Mutating a nanobody against a DUF721 protein

The target is a DUF721 domain-containing protein from Planctomycetota.

Target sequence: MNRPSDPPKPRVQSIGSLVGQLISRRGYAQIAATDRFHEAIAAAVGKDLAAEVTVGKLNRGVLKVFAKDSVTIQELTFQKRSIIKQIGKQVPDAKISDIRFAVLTRS

Starting nanobody, numbered sequentially rather than by an antibody scheme: EVQLVESGGGLVQPGGSLRLSCAASGGTISGFSIGWFRQAPGKEREFVAAIRVSLGRTAYADSVKGRFTISADNSKNTAYLQMNSLKPEDTAVYYCAKASDDRPDDWGQGTLVTVSS

Every structure and change in binding described here is a prediction, not a measurement.

The first mutant is A59W, in the binder's CDR2, where alanine rests against the target's Q79. If tested, it should come out far behind the starting design, which stays as the baseline. The mutant has no reliable modelled pose, so its contacts are unknown. Tryptophan probably needs more room than the space beside Q79 offers.

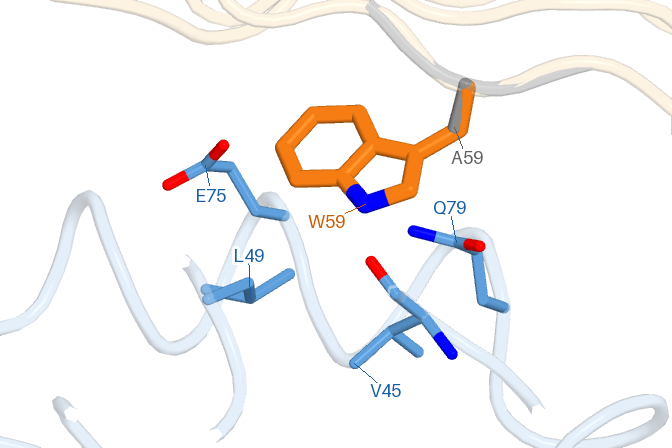
A59W laid onto the starting pose near the target's L49, E75 and Q79, with the old side chain gray, the new one orange and target residues blue. Throughout, dashed lines are the polar contacts of just the one model drawn; a bond that most other predictions lack is treated as absent in the text.

F32L changes a CDR1 phenylalanine that only grazes the target's V71 and Q74. The calculations indicate that it favors complex formation, and it becomes the baseline. Leucine brushes V71 alone, while the binder's R45 gains a backbone hydrogen bond to the target's R81. The smaller side chain may let the binder settle differently, though its own contacts don't explain the gain.

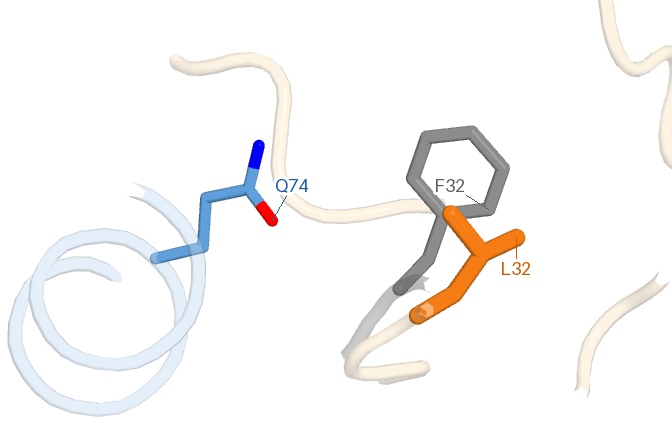
F32L beside the target's Q74.

The next mutant combines I34L, A59Y and A99P, one in each CDR. All the old residues touch the target lightly: I34 at F78, A59 at Q79, and A99 at Q74 and F78. The combination is predicted to make the binder far less potent and is dropped. No convincing complex emerges. Tyrosine may crowd position 59 as tryptophan seems to, and proline removes a backbone NH at 99, but the blame can't be assigned.

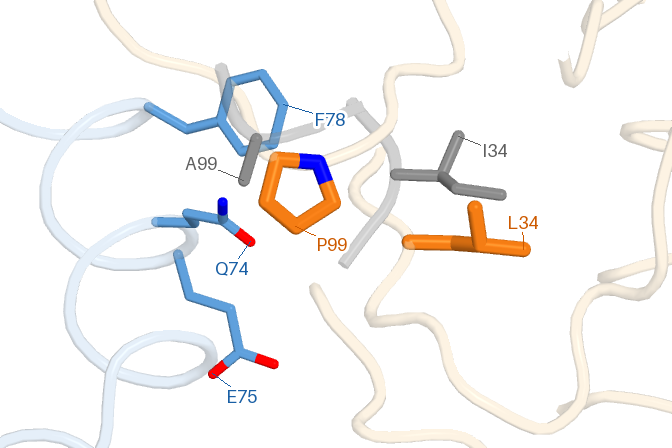
A99P and I34L with the target's Q74, E75 and F78.

R57G replaces a CDR2 arginine that lies against the target's L49 and forms salt bridges with its E52 and E75. In a test, we would expect it to trail the baseline badly, so arginine stays. The mutant finds no dependable pose. Glycine offers neither a positive charge for the glutamates nor a carbon chain to cover the leucine, and it may also loosen the loop.

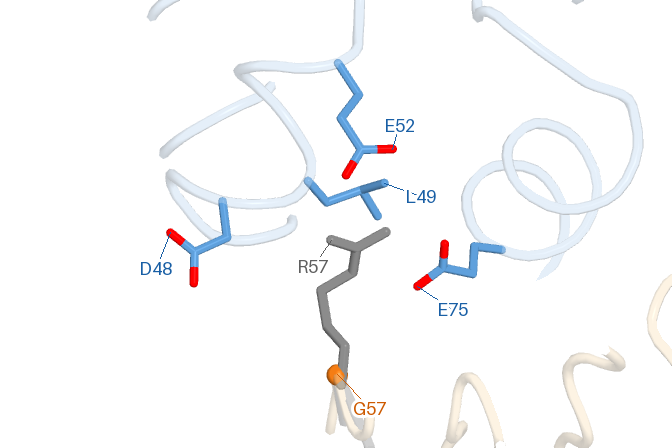
R57G laid onto the baseline pose, with the target's D48, L49, E52 and E75.

S33M, R52Y and K98I come together. The binder's S33 sits against the target's F78, which its K98 just reaches. Its R52 leans on the target's V71 and E75, hydrogen bonds to T72 and pairs with the charge of E75. By calculation, the trio strongly disfavors complex formation, and it is set aside. With no trustworthy pose to inspect, losing arginine beside an acidic patch is one plausible cause, but the other mutations could matter as much.

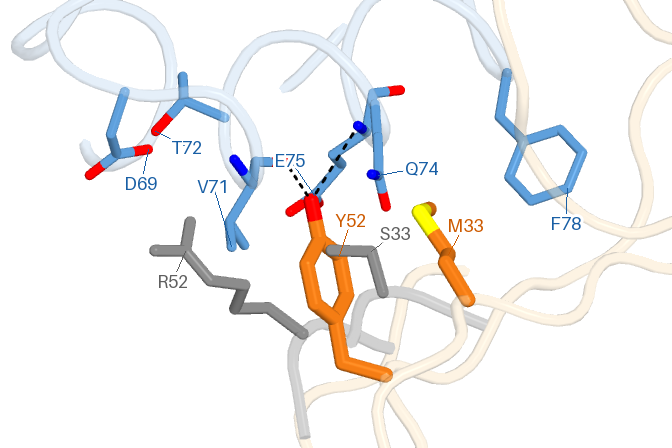
R52Y and S33M among the target's D69, V71, T72, Q74, E75 and F78.

S33F alone changes that CDR1 serine next to the target's F78. It renders the binder much less potent in the prediction, leaving the baseline unchanged. Pairing aromatic rings can be attractive, but here no clear binding mode appears. Position 33 is probably too close to the target's helix to fit a phenyl ring comfortably.

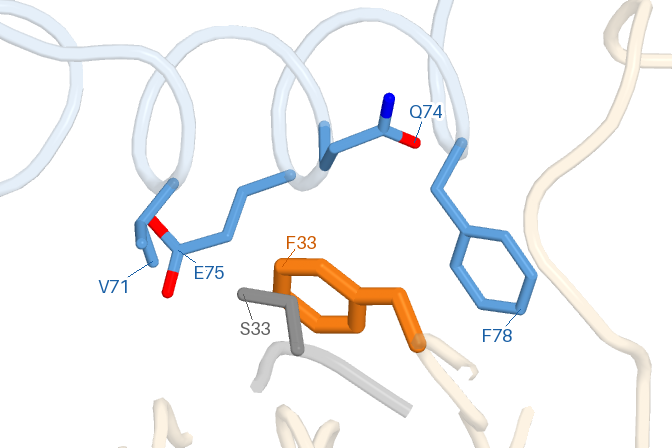
S33F facing the target's V71, Q74, E75 and F78.

I34Y alters the neighboring isoleucine, which has only a faint contact with the target's F78. This mutant should finish well behind the baseline if tested, and it is not kept. Its placement on the target is uncertain. In nanobodies this side chain usually points into the core, so tyrosine may disturb the support for CDR1.

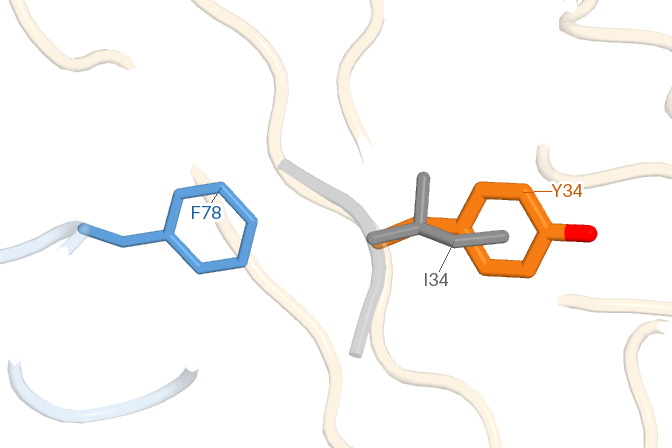
I34Y laid onto the baseline pose near the target's F78.

D101N removes the charge from a CDR3 aspartate that skims the target's T77 and K80. The calculations indicate that it is roughly neutral toward complex formation, so the baseline stands. N101 makes a backbone hydrogen bond to T77, and the binder's S33 makes one to the target's Q74, but the bond from binder R45 to target R81 disappears. These changes may cancel, and the charge at 101 seems dispensable.

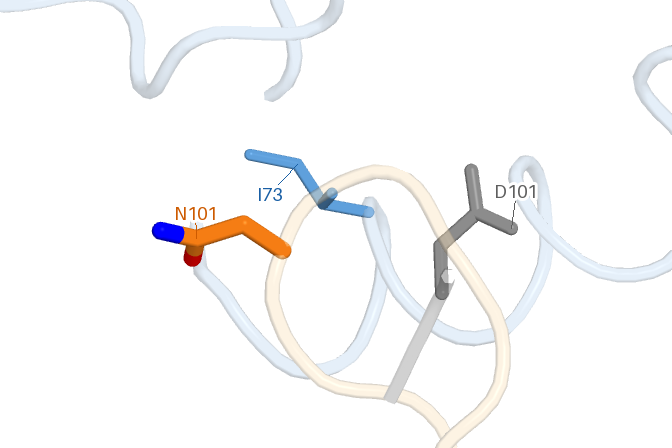
D101N near the target's I73, with the old binder laid onto the new pose.

G35Q adds a side chain at the end of CDR1, where glycine lies just within reach of the target's F78. The predicted result is a far less potent binder, and glycine is retained. The mutant cannot be placed reliably. The likely reason is that glycine leaves a hollow for the F78 ring, which glutamine would fill.

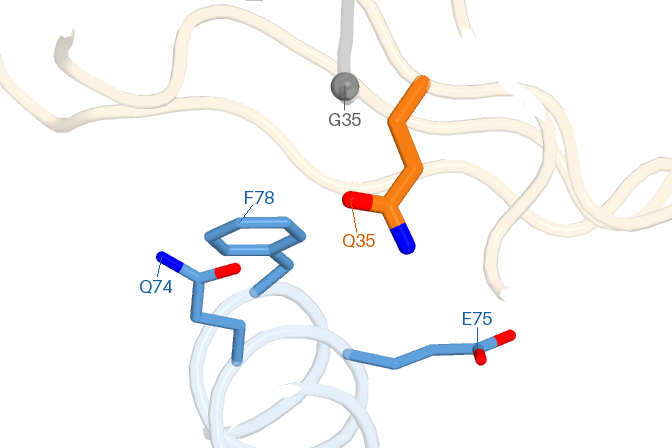
G35Q with the target's Q74, E75 and F78.

D101G strips the side chain from the binder's aspartate at the edge of the target's T77 and K80. If tested, it should come out ahead, and it joins F32L in the baseline. Glycine only brushes the target's I73 and T77. Elsewhere, the binder's S33 gains a backbone hydrogen bond to the target's Q74 and contact with E75, and its R52 gains a salt bridge to the target's D69. Since asparagine was neutral, the benefit probably comes from glycine's small size or backbone freedom more than from losing the charge.

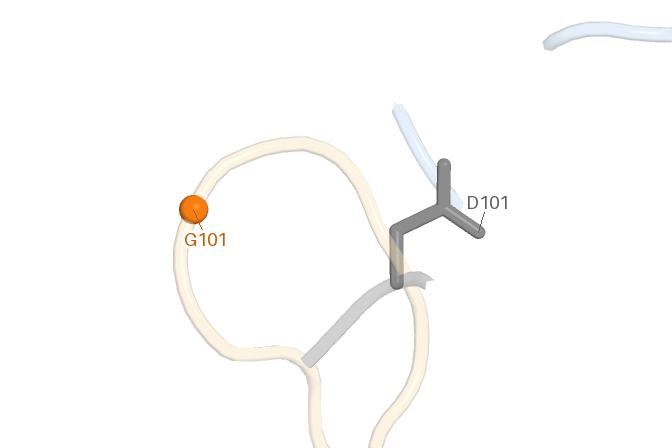
D101G with the old binder laid onto the new pose and no target residue close enough to draw.

S33F is tried again on this baseline, where serine nestles against the target's Q74 and E75 and has that backbone bond to Q74. The calculations say it heavily disfavors complex formation, and it is discarded. Once more there is no credible pose, suggesting that glycine at 101 has opened no extra room for a ring at 33.

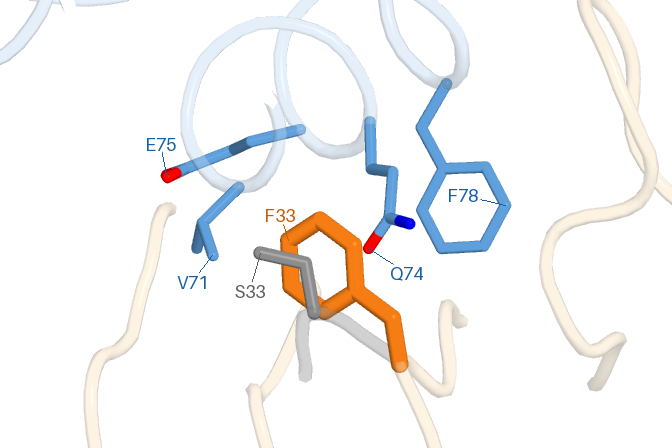
S33F beside the target's V71, Q74, E75 and F78.

A97W enlarges an alanine at the base of CDR3 that has slight contact with the target's F78. It is predicted to leave the binder far less potent, so alanine stays. Tryptophan does press against the target's E75 and F78, but the pose shifts. The binder's S33 and A50 pick up contacts with E75 while losing their hold on Q74 and F78, respectively, and its R52 ends up near the target's like-charged K68. The ring appears to lever the binder out of position.

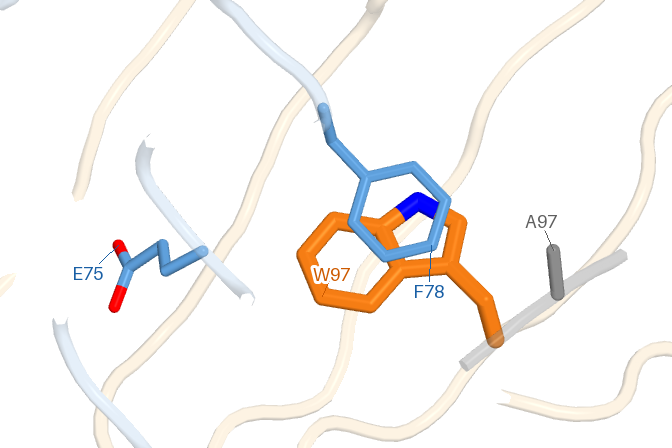
A97W with the target's E75 and F78.

D102R reverses a charge in CDR3. The aspartate forms a salt bridge with the target's R100, lies against its F101 and hydrogen bonds to that residue's backbone. Put to a test, the mutant should fall far short of the baseline, which is unchanged. No stable placement is found. Arginine would likely repel R100, and it cannot accept a hydrogen bond as aspartate does.

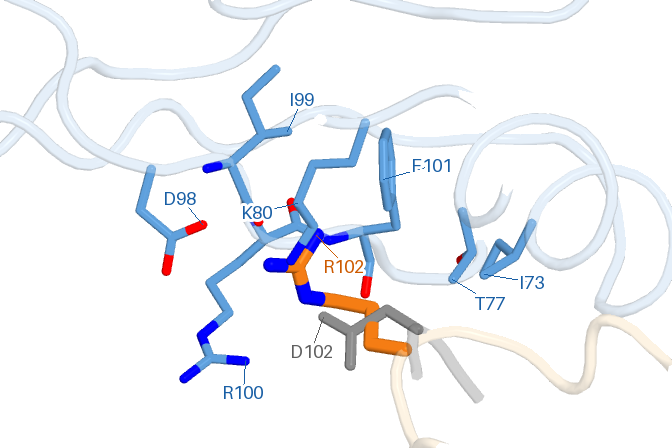
D102R laid onto the baseline pose, near the target's T77, K80, R100 and F101.

Another mutant combines S33P, L55V and P104I. The binder's S33 contacts the target's Q74 and E75, L55 in CDR2 has no consistent partner, and P104 in CDR3 rests on the target's T77. The calculations indicate that the set favors complex formation, and all three enter the baseline. P33 fits against the target's V71, Q74, E75 and F78, I104 covers T77 and F78, and V55 still has no steady contact. The binder's R52 loses its salt bridge to D69, and its A99 loses contact with F78 and a backbone bond to Q74. Better nonpolar packing around F78 may outweigh those losses, though no single mutation can be credited.

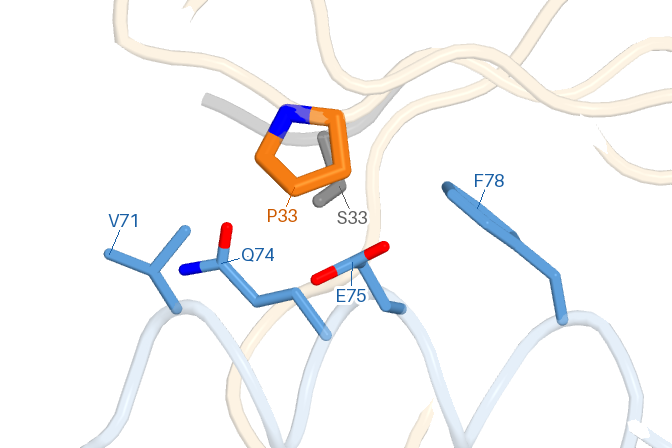
S33P against the target's V71, Q74, E75 and F78.

L32F, P33F and D102N are then made together. The binder's L32 grazes the target's Q74, P33 sits on V71, Q74, E75 and F78, and D102 touches the target's F101. Together they render the binder much less potent in the model and are not adopted. F32 still grazes Q74, F33 keeps proline's partners and adds a backbone bond to Q74, and N102 bonds to the backbone of F101. Other gains include a salt bridge from binder E44 to target K85. However, the binder's R52 loses its packing and salt bridge with E75, and its R57 leaves L49 to lean on E75. Displacing these arginines may be the cost, though the mutations' shares are unresolved.

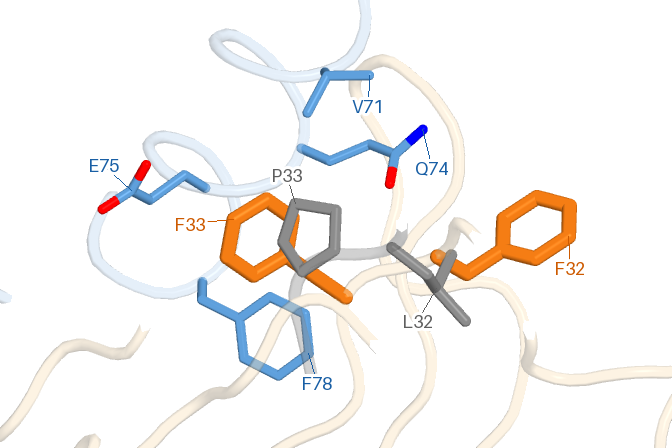
P33F and L32F with the target's V71, Q74, E75 and F78.

P33W changes only the binder's proline, seated among the target's V71, Q74, E75 and F78. If tested, it should land far behind the baseline, so proline remains. Tryptophan keeps those neighbors and adds hydrogen bonds with V71 and Q74, yet the binder's R52 again lets go of E75, and its R57 again leaves L49. A big ring at 33 is evidently enough to disturb both arginines, which probably costs more than the new bonds return.

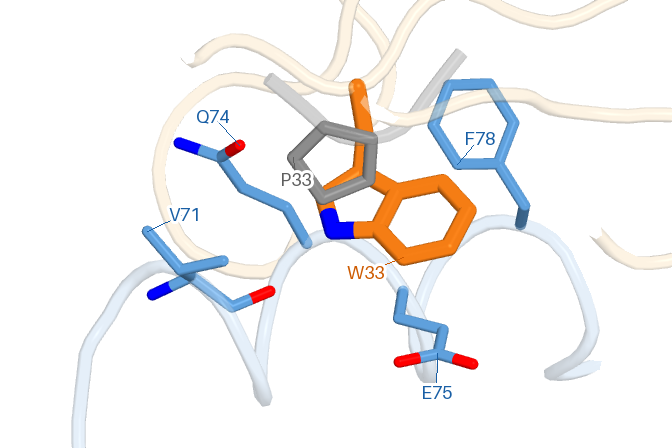
P33W among the target's V71, Q74, E75 and F78.

G31Y puts a ring on a CDR1 glycine that only skirts the target's V71. Our calculations find it about neutral toward complex formation, and it is not carried forward. Tyrosine makes the same marginal contact, suggesting that this position has room to spare but little to grip.

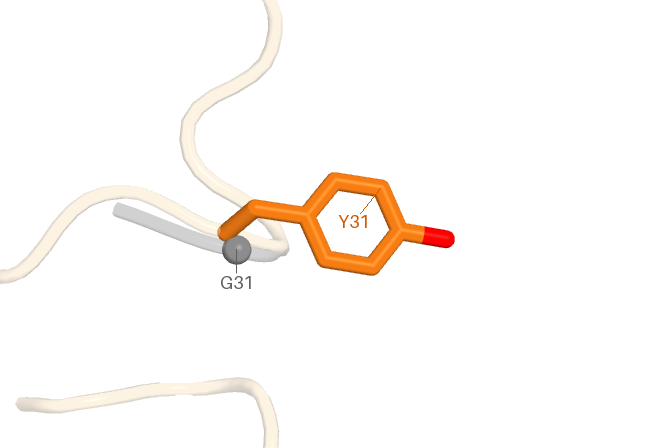
G31Y, with no target residue close enough to draw.

The best design overall carries F32L, S33P, L55V, D101G and P104I. It is predicted to bind far better than the starting nanobody, and its interface is modelled with confidence.

Final sequence: EVQLVESGGGLVQPGGSLRLSCAASGGTISGLPIGWFRQAPGKEREFVAAIRVSVGRTAYADSVKGRFTISADNSKNTAYLQMNSLKPEDTAVYYCAKASGDRIDDWGQGTLVTVSS

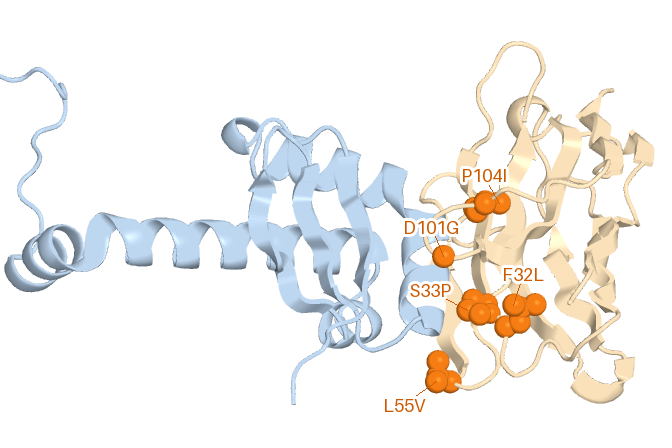
The final complex, with the target pale blue, the binder pale orange and side chains that differ from the start as orange spheres.

The predictions favor a binder that cradles the target's helical stretch from V71 to R81. The target's F78 is central, surrounded by the binder's P33, F37, F47, A50 and I104. Compact proline suits position 33, and isoleucine suits 104, at least in combination. Arginines at binder positions 52 and 57 meet the target's acidic E75, with R57 also reaching E52 and L49. On the flanks, the binder's E44 and R45 hold the target's R81, A99 lies against Q74 and T77, and D102 sits by the target's F101. Leucine at 32 and glycine at 101 appear to help indirectly.

The predictions argue against aromatic rings at binder positions 33, 34, 59 and 97, glutamine in place of G35, removing the R57 side chain, and a positive charge at 102. Above all, they favor a close fit around the target's F78 that leaves the binder's arginines in place.